A nanobody against a Flammeovirga lipocalin-like protein

The surface this nanobody covered on its target, a lipocalin-like domain-containing protein from Flammeovirga, was a stretch of beta strands bearing aromatic and aliphatic side chains, bordered by loops and a little helix. All the complexes described here were modelled, and every binding outcome was a prediction drawn from them rather than a measurement.

Target sequence: MKKQIAYMIIMAVLLFSCEISTKTKKKNSTPKTFEQLQGNYILDSVRFIEILKTDVIPEHTSGKVRIEEDSIFLTFLYSNLTSEVNAKLVMDKDSVTVNEGGVTKAFLVHRKQRIYYVSLDRKAFIPFKKL

Starting nanobody: QVQLVESGGGLVQPGGSLRLSCAASGSTSGIYIMGWYRQAPGEQRESVASMLGDSIPIYADSVKGRFTISRDNAKNTVALQMNSLKPEDTAVYYCHARAQVRGREIDYWGQGTQVTVSS

The two are predicted to dock like this:
Amino acid sequence: MKKQIAYMIIMAVLLFSCEISTKTKKKNSTPKTFEQLQGNYILDSVRFIEILKTDVIPEHTSGKVRIEEDSIFLTFLYSNLTSEVNAKLVMDKDSVTVNEGGVTKAFLVHRKQRIYYVSLDRKAFIPFKKL
Amino acid sequence: QVQLVESGGGLVQPGGSLRLSCAASGSTSGIYIMGWYRQAPGEQRESVASMLGDSIPIYADSVKGRFTISRDNAKNTVALQMNSLKPEDTAVYYCHARAQVRGREIDYWGQGTQVTVSS
């Protein structure tokens, strides 16, 4: 319920605040919140070990994220299993969500120089550091 | 302690579908991965698909596009929808859970369910 309301409010604000006259470089294509997220990221293995509270992560573990405007492209390899996400970022009141095909798949959390790809139950956190 | 019980295995023709299910019971609060492994006769057990938390699926390349993992946190179950089955998918399929308990990783395994893909 509150997510859907937040989406509608955010979408309406973005549509009406779409630069009616000032469409220059400032707000051309990137919302303000997503502006801080732009760029390329790589799995932060040190942080991942800290989150898991273990001495070692599985072999063949890696990951990359690229954020361009409201698009996120993520690949994650964990113990030879892979995930690939091509999705959109959506503002949800207090958070940023990752939406693929109209379905919310995860939260994206930004803190300092890191982003975290977070499961909906908030039990899994995959940390990426900006390149 | 966590107990895992699989169901849904069986015999199916190539191109067919099966849905495996696994229920977790016991001290399940620390579980952060649930998924499926398989082992064919004479082979090593290999990972097939896992769900990190309740919403981050990861797959072996050999099953991408054919298998879908899903999780129901309300019932502590994980399911594997297997479509477009091939003879190479014939194996015993094991439910797996990984839990974080007091700074240690603990793996739990089910007893396995047979999947046979044959004419």

Numbering runs sequentially along each chain, without an antibody scheme. At the start, CDR2 made most of the contacts, lying along the target strand around Thr82 and reaching the target loop around Asp121.

The first mutant was E105Q in CDR3, where Glu105 only grazed target Leu52 and Thr54. The variant was predicted to bind more strongly and became the parent sequence. Gln105 made the same faint contacts, so these did not explain the gain.

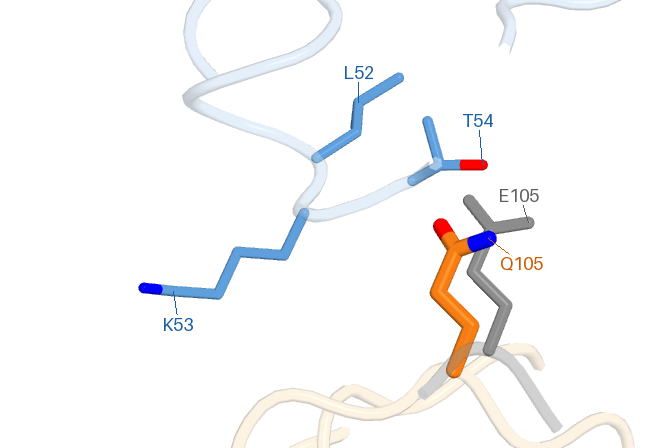
E105Q beside target Leu52, Lys53 and Thr54, with the old side chain gray, the new one orange and target residues blue. Each close-up shows one of several predicted models, with close polar atoms joined by dashes; the description keeps to bonds found in a majority of the models.

L52I/P57A changed binder Leu52, which rested on target Phe76, and Pro57, whose backbone hydrogen-bonded to target Ser83. With this pair, the modelled grip was far worse. The bond survived, and Ile52 touched target Phe76 and Ala124, so no lost contact accounted for it. Beta branching or the loss of proline's rigidity may have disfavored the loop's bound shape.

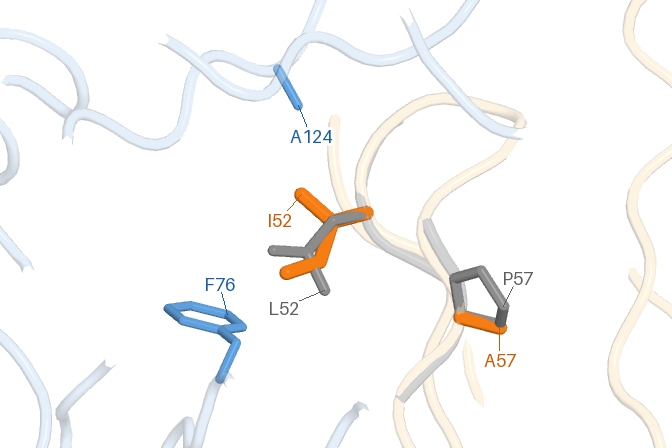
L52I/P57A with target Phe76 and Ala124, the old binder laid onto the new pose.

I31Q/G53N replaced Ile31 in CDR1, which brushed target Lys123, and Gly53 in CDR2, which brushed target Ser119, Asp121, Lys123 and Ala124. Against the parent sequence, it ranked far lower for predicted binding. The nanobody could not be placed reliably. Position 53 may have had little room for a side chain, though neither replacement was tested alone.

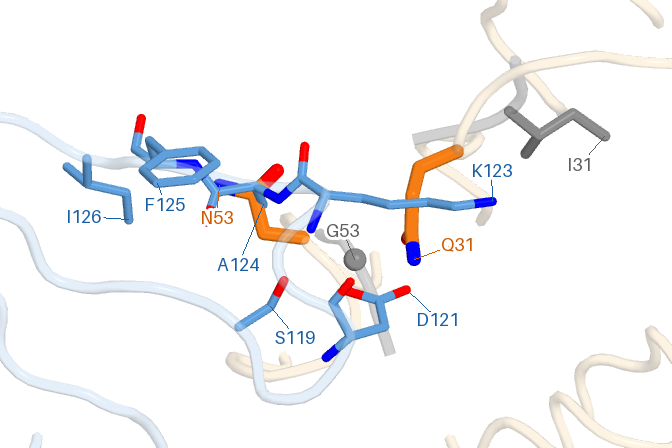
I31Q/G53N laid onto the earlier pose, near target Ser119, Asp121, Lys123 and Ala124.

D54Y/I56R altered Asp54, which lay against target Leu120 and Asp121 and hydrogen-bonded to their backbone, and Ile56, which sat on target Tyr117, Ser119 and Ile126. This mutant was computed to be a far worse binder than the parent sequence. No trustworthy pose emerged. A charge in a largely nonpolar site and the loss of a small hydrogen-bonding group were both plausible costs.

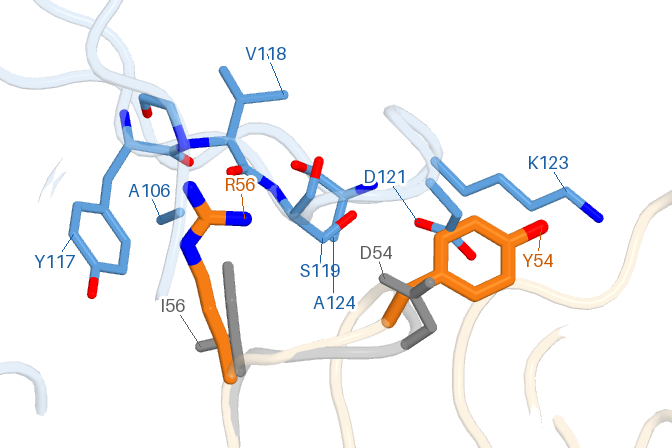
D54Y/I56R laid onto the earlier pose, near target Tyr117, Ser119 and Asp121.

D54Y/I58L paired the same Asp54 replacement with one at Ile58, which nestled among target Phe76, Tyr78, Leu81, Thr82 and Ser83. The predicted interaction suffered. Leu58 kept all those neighbors, whereas Tyr54 leaned on target Asp121 and Lys123 without the aspartate's side-chain hydrogen bonds. That made the tyrosine the likelier cause.

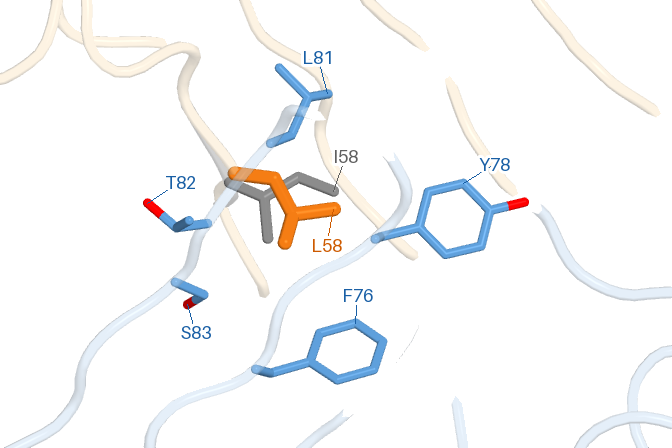
I58L among target Phe76, Tyr78, Leu81, Thr82 and Ser83.

I58W put an indole into the hydrophobic site occupied by Ile58. The variant was expected to bind less strongly. Trp58 met the same residues and binder Leu52 gained target Phe48 and Ile126, but binder Ser29 and Asp54 lost backbone hydrogen bonds to target Lys123 and Asp121, respectively. The larger ring probably nudged the nanobody away from that loop.

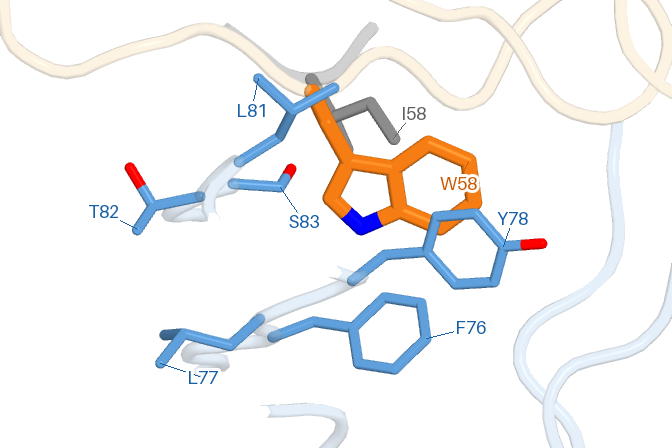
I58W with target Phe76, Tyr78 and Leu81 to Ser83.

L52H replaced the binder leucine lying on target Phe76. With it, the nanobody gripped the modelled target worse. His52 reached both Phe76 and Tyr78 of the target, but a polar imidazole was presumably costly to bury against those rings.

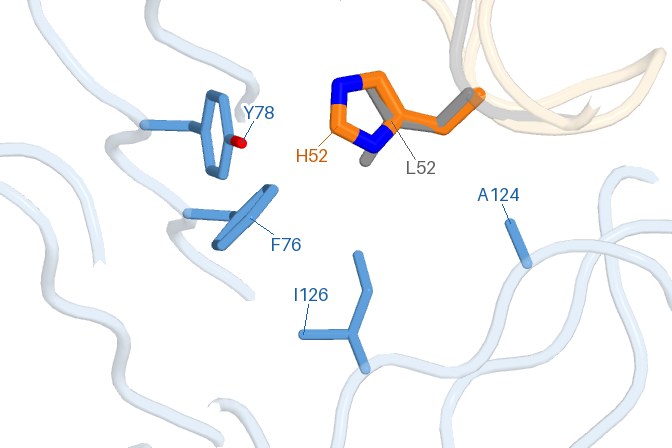
L52H with target Phe76, Tyr78, Ala124 and Ile126.

G53M/S55Y changed the lightly contacting Gly53 together with Ser55, which touched target Leu120 and hydrogen-bonded to the backbone of target Lys105 and Leu120. Its predicted binding ranked far below that of the parent sequence. The pose was too uncertain to read, but two bulky side chains probably could not fit where the turn approached the target so closely.

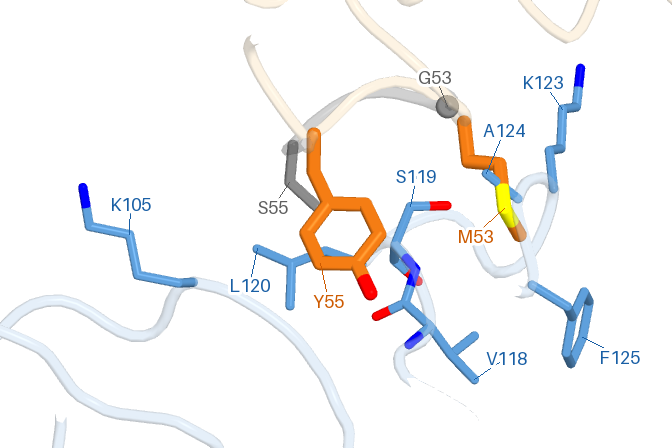
G53M/S55Y laid onto the earlier pose, near target Lys105, Ser119, Leu120 and Ala124.

P57H/Y59L replaced two residues that engaged the target through their main chain, Pro57 with target Ser83 and Tyr59 with target Thr82. The computed verdict was weaker binding. Both hydrogen bonds persisted, and binder Gln105 added one to the backbone of target Leu52, leaving the loss unexplained by contacts. The original side chains may have helped hold the strand in shape.

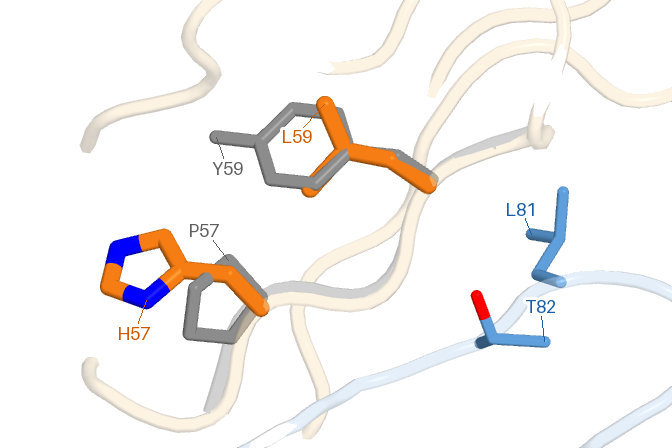
P57H/Y59L beside target Leu81 and Thr82.

I33L/I58L exchanged isoleucine for leucine twice: Ile33 in CDR1 lay against target Tyr78, and Ile58 occupied the adjoining site between target Phe76 and Leu81. The modelled interaction benefited, and both replacements joined E105Q in the parent sequence. The leucines kept the same partners, while binder Leu52 gained target Ala124 and binder Lys64 lost its hydrogen bond to target Thr82. A subtly better fit seemed likely, though neither leucine could be credited alone.

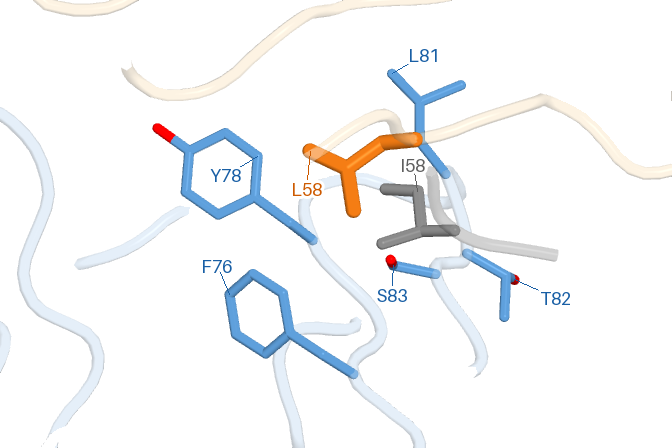
I58L against target Phe76, Tyr78 and Leu81 to Ser83.

G53K/S55A returned to Gly53, which skimmed target Ser119, Asp121 and Ala124, and Ser55, still bonded to the target backbone. The variant was predicted to bind far less strongly. The pose shifted, with Lys53 on target Ala124 and Ala55 on target Ser119. The serine's hydrogen bonds vanished, as did the one from binder Asp54 to target Leu120, and new contacts elsewhere apparently could not compensate.

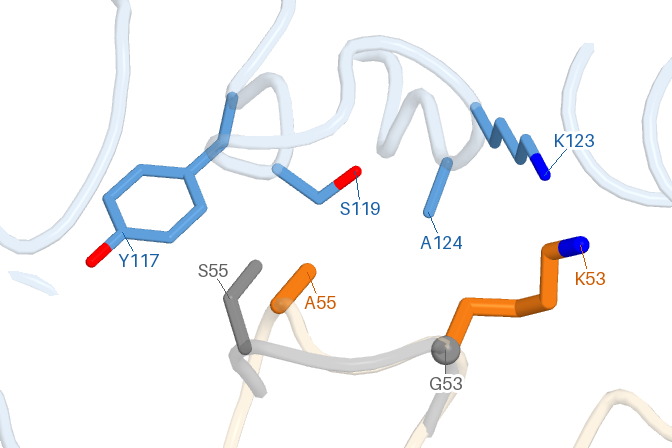
G53K/S55A with target Tyr117, Ser119, Lys123 and Ala124, the old binder laid onto the new pose.

I56S shortened the side chain covering target Tyr117, Ser119 and Ile126. With this single replacement, the computed grip was far worse. Ser56 scarcely reached target Tyr117, and binder Asp54 and Ser55 also lost contacts with the target loop. The isoleucine probably both buried nonpolar surface and steadied the turn.

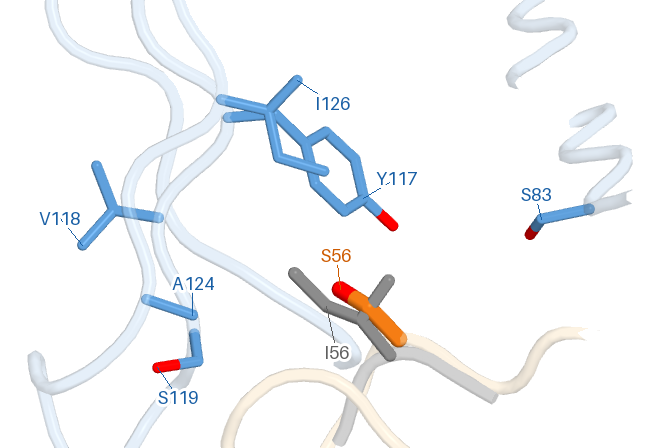
I56S with target Tyr117, Ser119 and Ile126.

L58I/Q105E restored two starting residues, where Leu58 filled the site beside target Phe76 and Tyr78 and Gln105 grazed target Leu52 and Thr54. Compared with the parent sequence, it ranked lower for predicted binding. Ile58 kept the same neighbors, Glu105 grazed only Thr54, and some contacts were gained elsewhere, so the contacts offered little explanation. The result agreed with the earlier preference for Gln105 but did not isolate position 58.

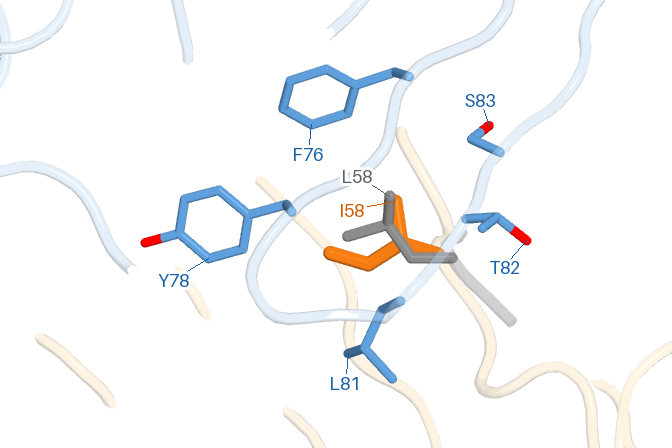
L58I among target Phe76, Tyr78, Leu81, Thr82 and Ser83.

L52F/D54N changed binder Leu52, then on target Phe76 and Ala124, and Asp54, which bonded to the target loop while holding its negative charge close to that of target Asp121. The mutant was predicted to be a better binder and became the parent sequence. Phe52 spread across target Phe48, Phe76, Tyr78 and Ile126, and Asn54 kept the hydrogen bonds to target Asp121, though not to Leu120. Binder Ile56 lost target Ile126, while CDR3 gained backbone hydrogen bonds to target Thr54 and Asp55. Fuller aromatic packing, relief of charge repulsion or both may have been responsible.

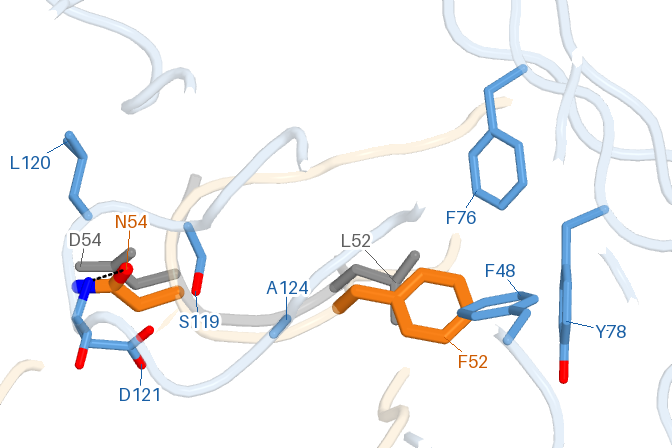
L52F/D54N with target Phe48, Phe76, Tyr78, Leu120 and Asp121.

S55H replaced the serine whose hydroxyl bonded to the backbone of target Lys105 and Leu120. The predicted binding was greatly weakened. His55 lay against target Ser119, Leu120 and Asp121 without those bonds, and binder Phe52 lost target Tyr78. As the other replacements at this position suggested, the site seemed to need both small size and a hydroxyl.

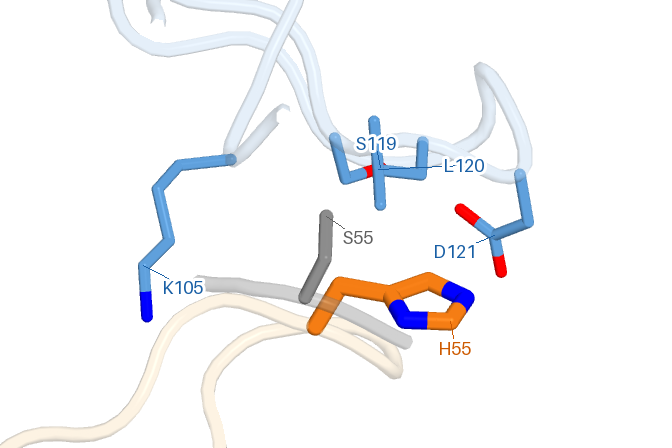
S55H with target Lys105, Ser119, Leu120 and Asp121.

The best design overall carried I33L/L52F/D54N/I58L/E105Q. Its predicted binding was far better than that of the starting nanobody, and its interface was modelled with confidence.

Final sequence: QVQLVESGGGLVQPGGSLRLSCAASGSTSGIYLMGWYRQAPGEQRESVASMFGNSIPLYADSVKGRFTISRDNAKNTVALQMNSLKPEDTAVYYCHARAQVRGRQIDYWGQGTQVTVSS

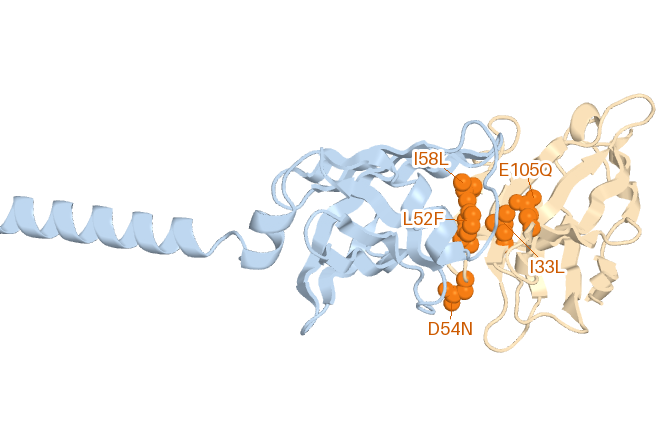
The whole final complex, with the target pale blue, the binder pale orange and side chains that differ from the start as orange spheres.

Taken together, the predictions favored an interface carried by CDR2, with hydrophobic side chains over the target's aromatic patch: binder Phe52, Ile56 and Leu58, supported by Leu33 from CDR1. Against the target loop from Ser119 to Asp121, they favored a compact binder turn of Gly53, neutral Asn54 and Ser55, and in CDR3 they preferred glutamine to glutamate at 105. The evidence was most direct for Ser55, Ile56 and Gln105, since the other gains came in pairs and Gly53 was never changed alone. They argued against bulk in the turn, loss of the hydroxyl at 55, polar residues at 52 or 56 and tryptophan at 58, and more tentatively against disturbing binder Pro57 and Tyr59 along the target's strand.